Reading a nanobody interface on a dehydratase

An isoleucine stands out at this site, a greasy side chain on a strand that follows a loop rich in charged and polar residues. It belongs to the target, 3-hydroxyacyl-[acyl-carrier-protein] dehydratase from a Syntrophomonadaceae bacterium, and the binder is a 116-residue nanobody. All structures and binding outcomes here are computed, and none comes from an experiment.

Target sequence: MNKSVMEVLPQKPPFLMVDRILELVHGKKAVGIKTLGSNEPYFSGHFPGHPIMPGVLLIEAINQVGEYVLLNDPKFNGKLVFFAGCNNVRFRRPAVPGDVLLITTELVDSESRIGLGRGKIEIEGKLACEADLSFYIEGQ

Starting nanobody: QVQLVESGGGLVQPGGRLRLSCAASGFEDPIDAMQWYRQSPGTERELVAAINLNFDLLDYGDSVKGRFTISRDNAKTTVYLEMNSLKPEDTATYYCSAIVDFKKYWGRGTQVTVSS

A model of the two together, with the target as the first chain:
């Protein structure tokens, strides 16, 4: 049984960008899902009359799925993961209320506290966002 | 075309010093990270040191903390491993690895022998 995102991630509502994990390959990859409601707090201001999920929050969703892969490992359980940076970010289409985000994040090196991830978000099977992530797991 | 070339290995007395280099060439994309691993006959490969070249984030294996230092050149194509206070248990083949475009590449290794 995979632990819930609420059990594993330090982020909580309203800053939790993943509803649940659909697939987990331990130490390597996870697939998460997020259904966008019309009442998400950012839609009222981004933008009035034209609700679009901010691109930076799409990156955060990719990051949270990556954090789930890391923190689900007993070696890193209970540690903070610091988002150190991102590269190669592309936004291909907007995410709007009613969309279902399929979020996939893979790790390329989980043997050290310095990690690299690559993630994407798909909406109805089409690419909406992609990014490469760098993160650092706190020591001790 | 692409390659990682380790150098600087050799025979050294206990308590001695060595500096390893790993030169990367032939990569079309920037190198995201580089690592040093080591392996002795009959043991599993272990991480010695790692550097994220985009943000200069460092990590070390527990057995080498405080004795080894990883660093890089300004061009981010060569990494170094400064090894101090060497012990016989540091004897191993040392391998360089690099992550480029989400793929991991390996060098052929350089031998370090710490013996009286």
């Amino acid at each position: 049984m995979n632990k819930s995102v609420m059990e594993v991630l330090p982020q909580k509502p309203p800053f939790l960008m993943v509803d649940r994990i659909l697939e987990l390959v331990h130490g390597k990859k996870a697939v998460g899902i997020k259904t966008l409601g019309s009442n998400e707090p950012y839609f009222s201001g981004h933008f009035p009359g034209h609700p679009i999920m901010p691109g930076v929050l799409l990156i955060e969703a990719i990051n949270q799925v990556g954090e789930y892969v890391l923190l689900n490992d007993p070696k890193f359980n209970g540690k903070l993961v610091f988002f150190a940076g991102c590269n190669n970010v592309r936004f291909r289409r907007p995410a709007v209320p009613g969309d279902v985000l399929l979020i996939t994040t893979e790790l390329v090196d989980s043997e050290s506290r310095i990690g690299l991830g690559r993630g994407k978000i798909e909406i109805e099977g089409k690419l909406a966002c992609e990014a490469d992530l760098s993160f650092y797991i706190e020591g001790q | 075309q692409v390659q990682l070339v380790e150098s600087g290995g050799g025979l050294v007395q206990p308590g001695g010093r060595l500096r390893l280099s790993c030169a990367a060439s032939g990569f079309e994309d920037p190198i995201d990270a580089m690592q040093w691993y080591r392996q002795s006959p009959g043991t599993e490969r272990e991480l010695v040191a790692a550097i994220n070249l985009n943000f200069d984030l460092l990590d070390y294996g527990d057995s080498v903390k405080g004795r080894f230092t990883i660093s890089r050149d300004n061009a981010k194509t060569t990494v170094y491993l400064e090894m101090n206070s060497l012990k016989p248990e540091d004897t191993a083949t040392y391998y360089c690895s690099a992550i480029v475009d989400f793929k991991k590449y390996w060098g052929r290794g350089t031998q370090v022998t710490v013996s009286s």

Numbering runs sequentially along each chain, without an antibody scheme. The isoleucine is target Ile114, and the loop includes Asp109, Glu111, Ser112 and Arg113. At the start, the binder's CDR2 lies over Ile114, while its CDR3 covers target Val108, Leu116 and Arg118. Every mutation is in the binder, and each trial is built on and compared with the best design so far, initially the starting nanobody.

Q: What does Leu57Val do in CDR2?

A: The variant is predicted to bind more weakly and is set aside. Leu57 rests against target Ile114, and with valine the complex cannot be placed reliably. The shorter side chain may give up nonpolar contact that this design needs.

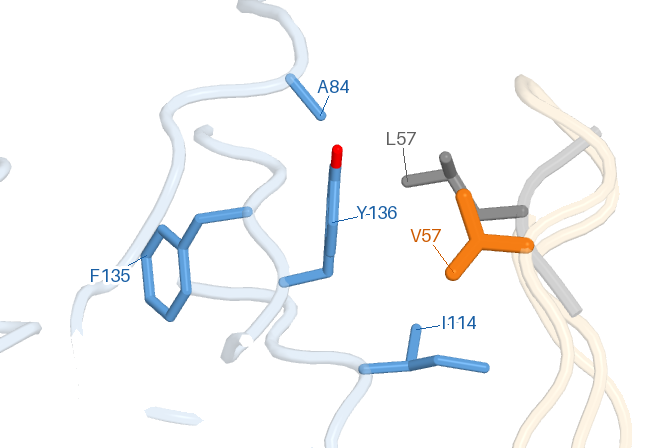
Leu57Val near target Ile114 and Tyr136, with the old side chain gray, the new one orange and target residues blue. The close-ups each come from a single predicted structure, whose polar contacts are dashed; only those that persist from model to model count as bonds in the text.

Q: How does Ala33Phe+Lys104Ile fare?

A: It ranks about the same and is not kept. In CDR1, Ala33 only grazes target Leu116, whereas phenylalanine reaches Ile114 and Gly115. In CDR3, isoleucine lies against target Val108 and Asp109, where Lys104 hardly makes contact. Binder Gln35 and Tyr37 also gain hydrogen bonds, so the contacts do not explain the tie.

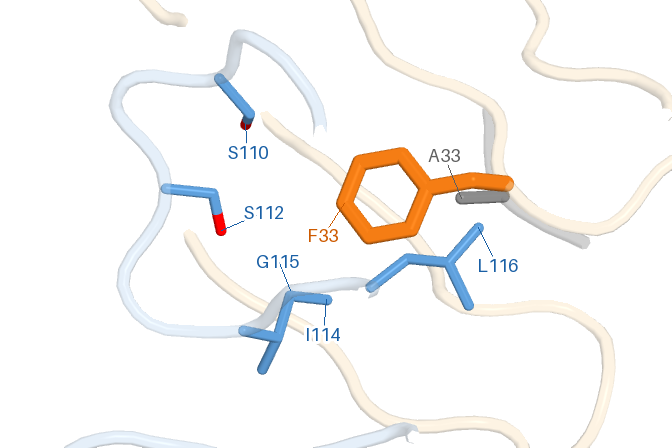
Ala33Phe beside target Ile114, Gly115 and Leu116.

Q: What comes of Ala50Arg+Leu57Val?

A: The pair is predicted to bind far more tightly and becomes the best design so far. Ala50, in CDR2, scarcely reaches the target, but arginine forms a salt bridge with target Asp109 and leans on Ile114. Val57 touches both Ile114 and Tyr136, and binder Lys65 no longer sits near the like charge of target Arg113. Since Leu57Val alone ranks worse, the gain points to Arg50, whose long chain and positive tip suit a nonpolar patch beside an acidic loop.

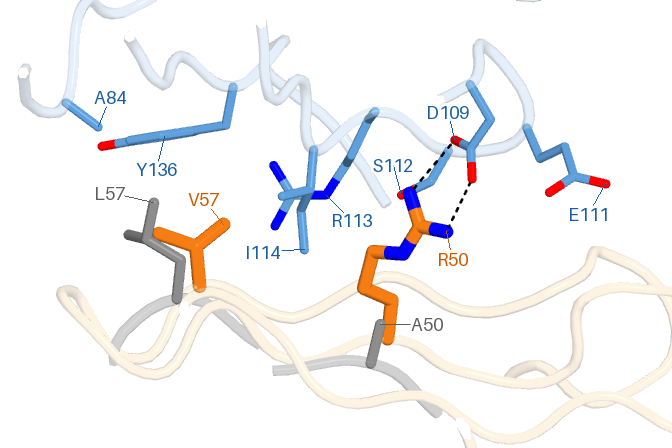
Ala50Arg+Leu57Val with target Asp109, Ile114 and Tyr136.

Q: What is the effect of Phe102Gly in CDR3?

A: The predicted effect is strongly negative, and Phe102 stays. Its ring spreads across target Glu106, Leu107, Val108, Gly117 and Arg118, and the glycine variant has no dependable pose. Target Gly117, lacking a side chain, probably leaves room that the binder needs to fill.

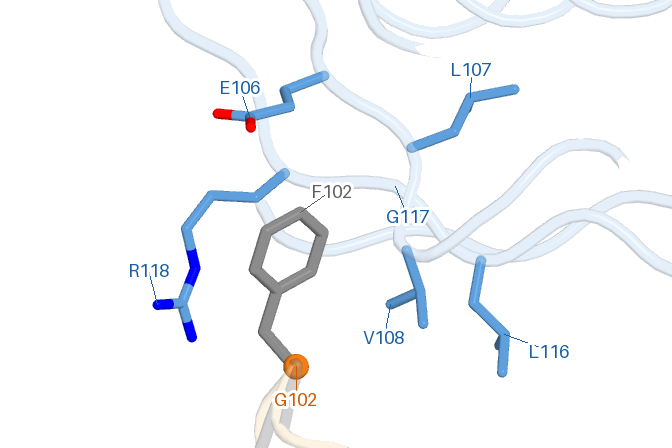
Phe102Gly laid onto the earlier design's pose, near target Val108, Gly117 and Arg118.

Q: How does Arg50Ala+Phe55Tyr compare?

A: It ranks far worse, with an uncertain binding position, and is dropped. Alanine cannot make Arg50's salt bridge to target Asp109, while tyrosine adds a hydroxyl to a CDR2 ring that lies on target Ala84 and Gly85. Losing arginine is a plausible cause, but the two mutations are not separated.

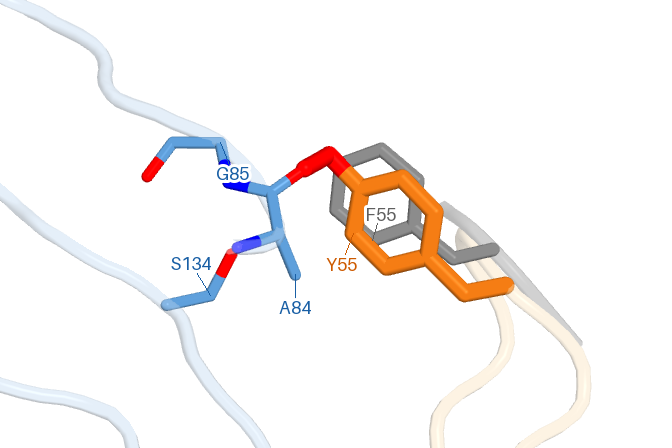
Phe55Tyr near target Ala84, Gly85 and Ser134.

Q: What happens with Phe55His+Asp59Trp?

A: This design is expected to be a much weaker binder and is discarded. Asp59, in CDR2, holds target Arg113 through a salt bridge and a hydrogen bond to its backbone. Tryptophan removes that charge and adds bulk, while histidine puts a more polar ring by target Ala84. No trustworthy pose emerges, and either mutation could be responsible.

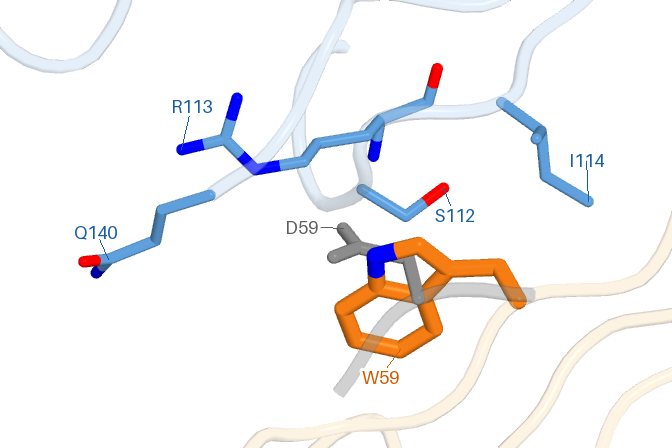
Asp59Trp beside target Ser112, Arg113 and Ile114.

Q: What does Asn52Leu do in CDR2?

A: It is predicted to bind better and is carried forward. In the preceding design, Asn52 simply rests on target Ile114. Leucine keeps that contact and extends to Ser134. A hydrocarbon side chain probably suits the isoleucine better than an amide, which needs hydrogen-bond partners when buried.

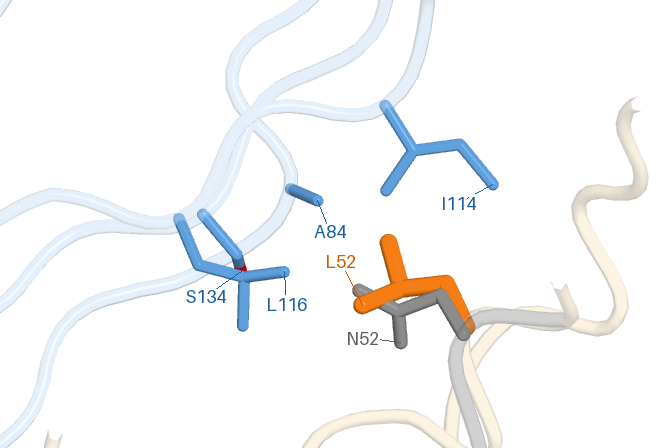
Asn52Leu with target Ile114, Leu116 and Ser134.

Q: How does Ile99Ala in CDR3 turn out?

A: The variant ranks far worse, so Ile99 remains. Isoleucine covers target Val108 and Leu116, but alanine only brushes Leu116, and binder Leu52 loses touch with target Ser134. A new salt bridge from binder Arg50 to target Glu111 apparently cannot make up for the uncovered nonpolar surface.

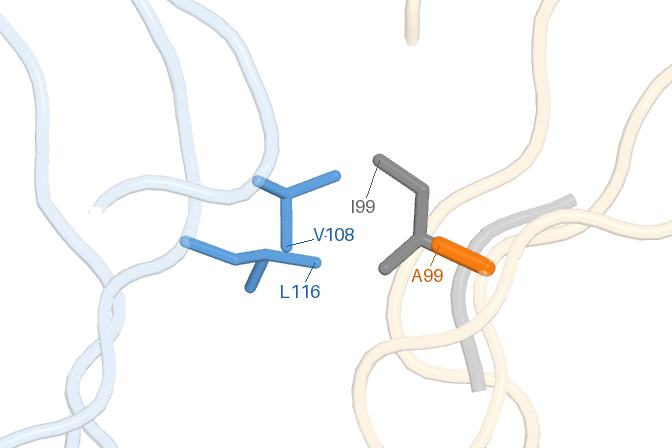
Ile99Ala beside target Val108 and Leu116.

Q: What follows from Arg50Thr?

A: Binding is predicted to be much weaker, and Arg50 is retained. Threonine is short and neutral, so it loses the salt bridge to target Asp109 and hardly reaches Ser112 or Ile114. Binder Asp59 also loses its salt bridge with target Arg113. This single mutation supports the view that Arg50's reach and charge steady the interface around the loop.

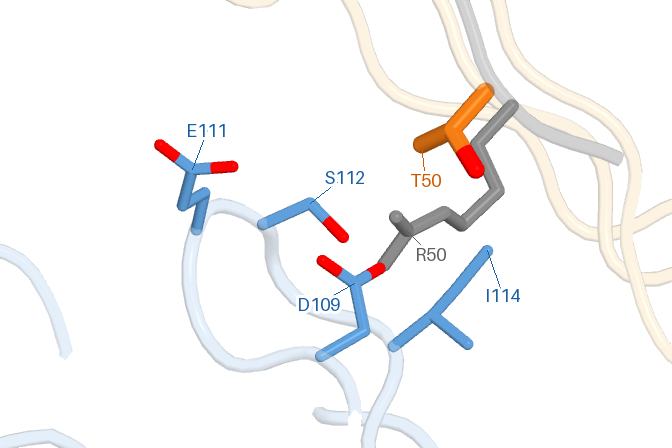
Arg50Thr near target Asp109, Glu111, Ser112 and Ile114.

Q: What is the result of Phe102Met?

A: The predicted effect is roughly neutral, and the mutation is not adopted. Methionine keeps phenylalanine's contacts with target Val108, Gly117 and Arg118, while giving up Glu106 and Leu107. An aromatic ring therefore seems optional if a sizeable nonpolar side chain covers the middle of this patch.

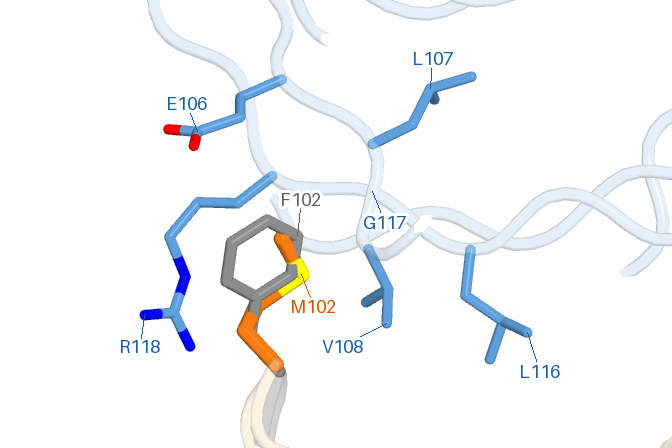
Phe102Met over target Val108, Gly117 and Arg118.

Q: And Phe102Glu?

A: It is predicted to bind far worse and is set aside. The contacts made by phenylalanine give way to a complex with no reliable arrangement. Although target Arg118 is close, so is Glu106, and covering this patch with a carboxylate probably costs more than any charge pairing returns.

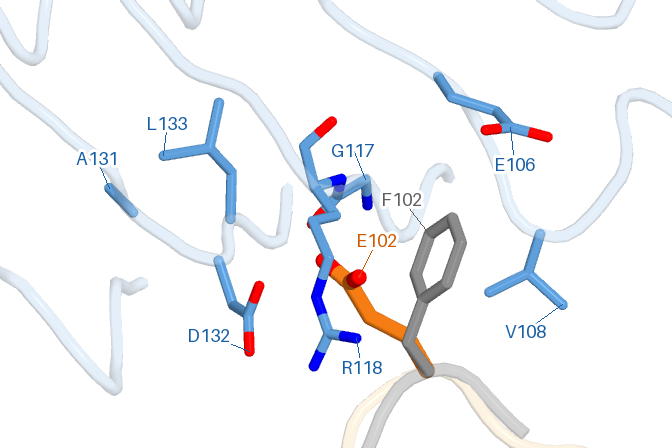
Phe102Glu laid onto the earlier design's pose, near target Glu106, Arg118 and Asp132.

Q: What does Phe55Val bring?

A: The variant is expected to be a stronger binder and becomes the best design so far. Valine touches target Ala84, just as phenylalanine does. Elsewhere, binder Arg50 gains a hydrogen bond to target Ser112 as binder Asp59 loses one. The smaller side chain may let CDR2 settle more comfortably, though the contacts give no clear reason for the gain.

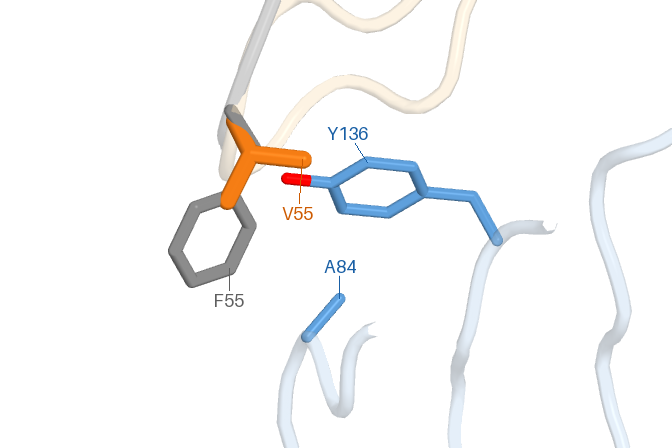
Phe55Val near target Ala84 and Tyr136.

Q: How does Ile99Tyr fare?

A: Predicted binding is about unchanged, and isoleucine stays. Tyrosine covers the same target residues, Val108 and Leu116. Binder Asp32 and Asp101 gain hydrogen bonds to target Asn87 and Asn88 respectively, while binder Asp59 loses its salt bridge. Together with the alanine result, this suggests that position 99 needs enough bulk but accepts different shapes.

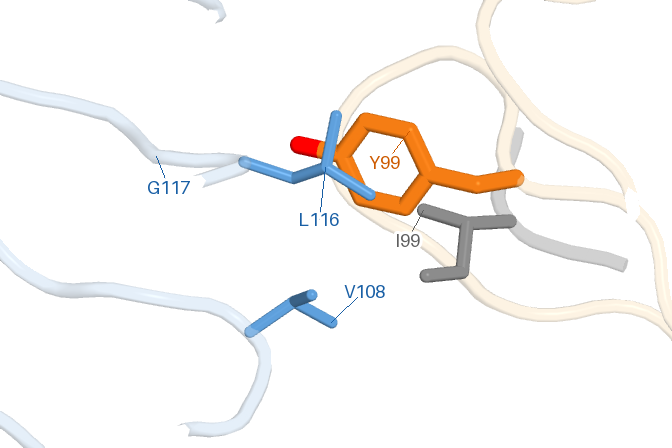
Ile99Tyr with target Val108, Leu116 and Gly117.

Q: What comes of Phe102Trp?

A: It ranks worse and is not kept. Tryptophan touches the same target residues as phenylalanine, from Glu106 to Val108 along with Gly117 and Arg118, so the contacts do not account for the drop. The larger ring system may fit less comfortably.

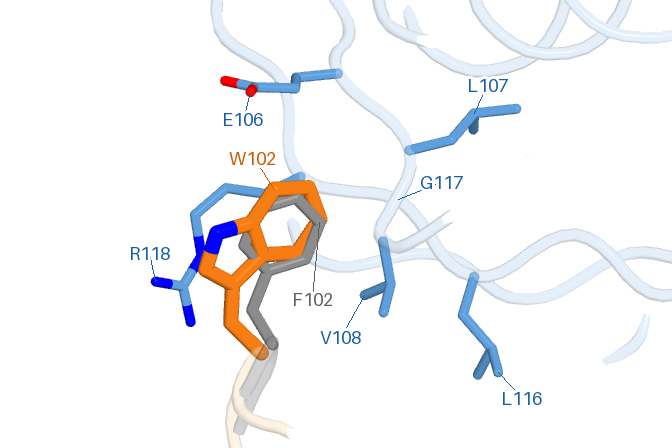
Phe102Trp over target Glu106, Val108, Gly117 and Arg118.

Q: What is the effect of Val57Thr?

A: The predicted effect is negative, so Val57 remains. Threonine has nearly the same shape, with a hydroxyl in place of a methyl group. It keeps target Ile114 but loses Tyr136, and binder Tyr37 loses a hydrogen bond to target Asp109. The space between Ile114 and Tyr136 seems to prefer a fully nonpolar side chain.

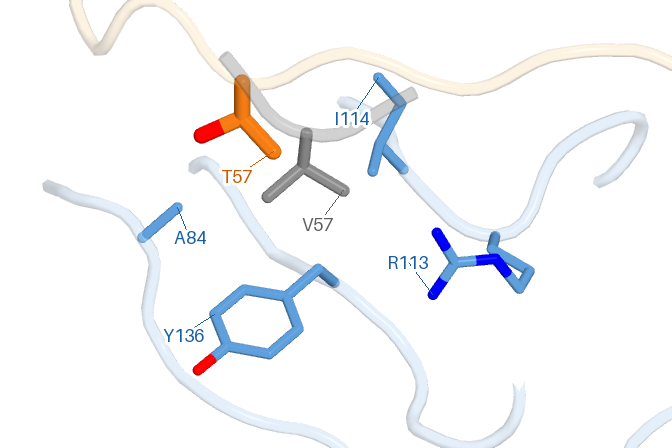
Val57Thr near target Ile114 and Tyr136.

Q: How does Ile99Leu+Phe102Tyr compare?

A: The pair is predicted to bind worse and is dropped. Leucine still covers target Val108 and Leu116. Tyrosine keeps phenylalanine's contacts and adds hydrogen bonds to the backbone of target Glu106 and Leu107. Meanwhile, binder Tyr37 loses its bond to target Asp109, and binder Leu47 leaves target Ser112. Neither mutation can be singled out, but new hydrogen bonds evidently do not guarantee a gain.

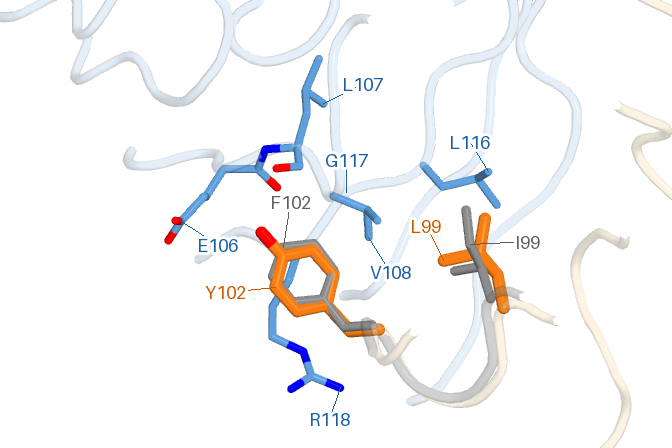
Ile99Leu+Phe102Tyr with target Glu106, Leu107, Val108 and Leu116.

Q: What does Ile51Thr do in CDR2?

A: It ranks about the same and is not adopted. Ile51 only skims target Ile114, and threonine makes no lasting contact. Some contacts shift elsewhere, but this side chain appears to contribute little directly.

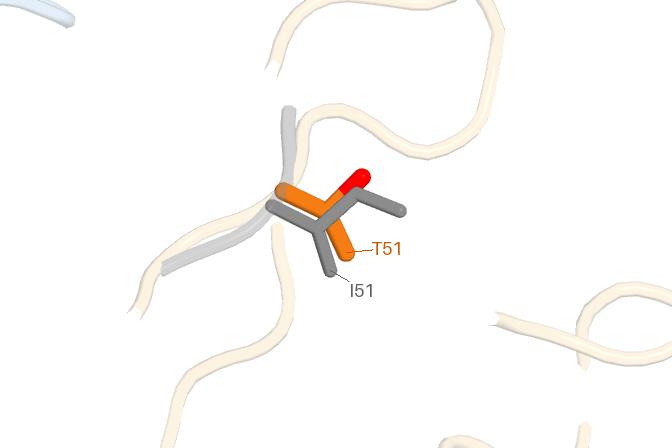
Ile51Thr, with no target residue close enough to be drawn.

The best design overall carries Ala50Arg+Asn52Leu+Phe55Val+Leu57Val. It ranks far better than the starting nanobody, and its interface is modelled with confidence.

Final nanobody: QVQLVESGGGLVQPGGRLRLSCAASGFEDPIDAMQWYRQSPGTERELVARILLNVDVLDYGDSVKGRFTISRDNAKTTVYLEMNSLKPEDTATYYCSAIVDFKKYWGRGTQVTVSS

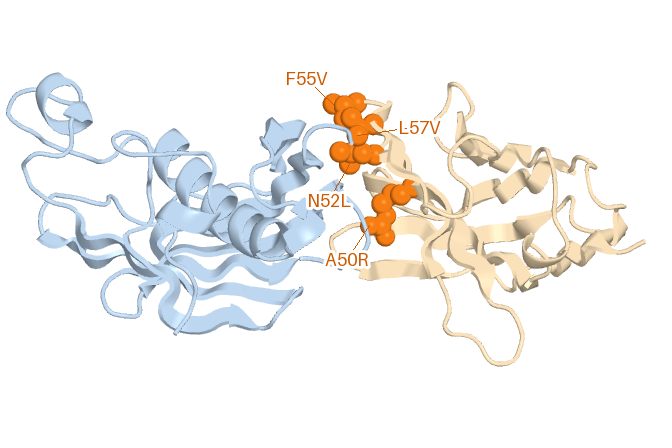
The whole final complex, with the target pale blue, the binder pale orange and side chains that differ from the start as orange spheres.

For this target, the predictions favor nonpolar cover on the strands and complementary charges at the loop. Binder position 50 does best with arginine, which reaches target Asp109 while lying on Ile114. Around it, leucine is preferred to asparagine at 52, valine to phenylalanine at 55, and valine to threonine at 57. Binder Asp59 pairs with target Arg113, and binder Tyr37 and Lys104 engage target Asp109 and Glu111, though none of these binder residues is tested alone.

In CDR3, the predictions favor a substantial side chain at 99, such as isoleucine or tyrosine, over target Val108 and Leu116, and phenylalanine or methionine at 102, over target Gly117. They weigh against short side chains at 50 and 99, a polar group at 57, and glycine, glutamate or the bulkier tryptophan at 102.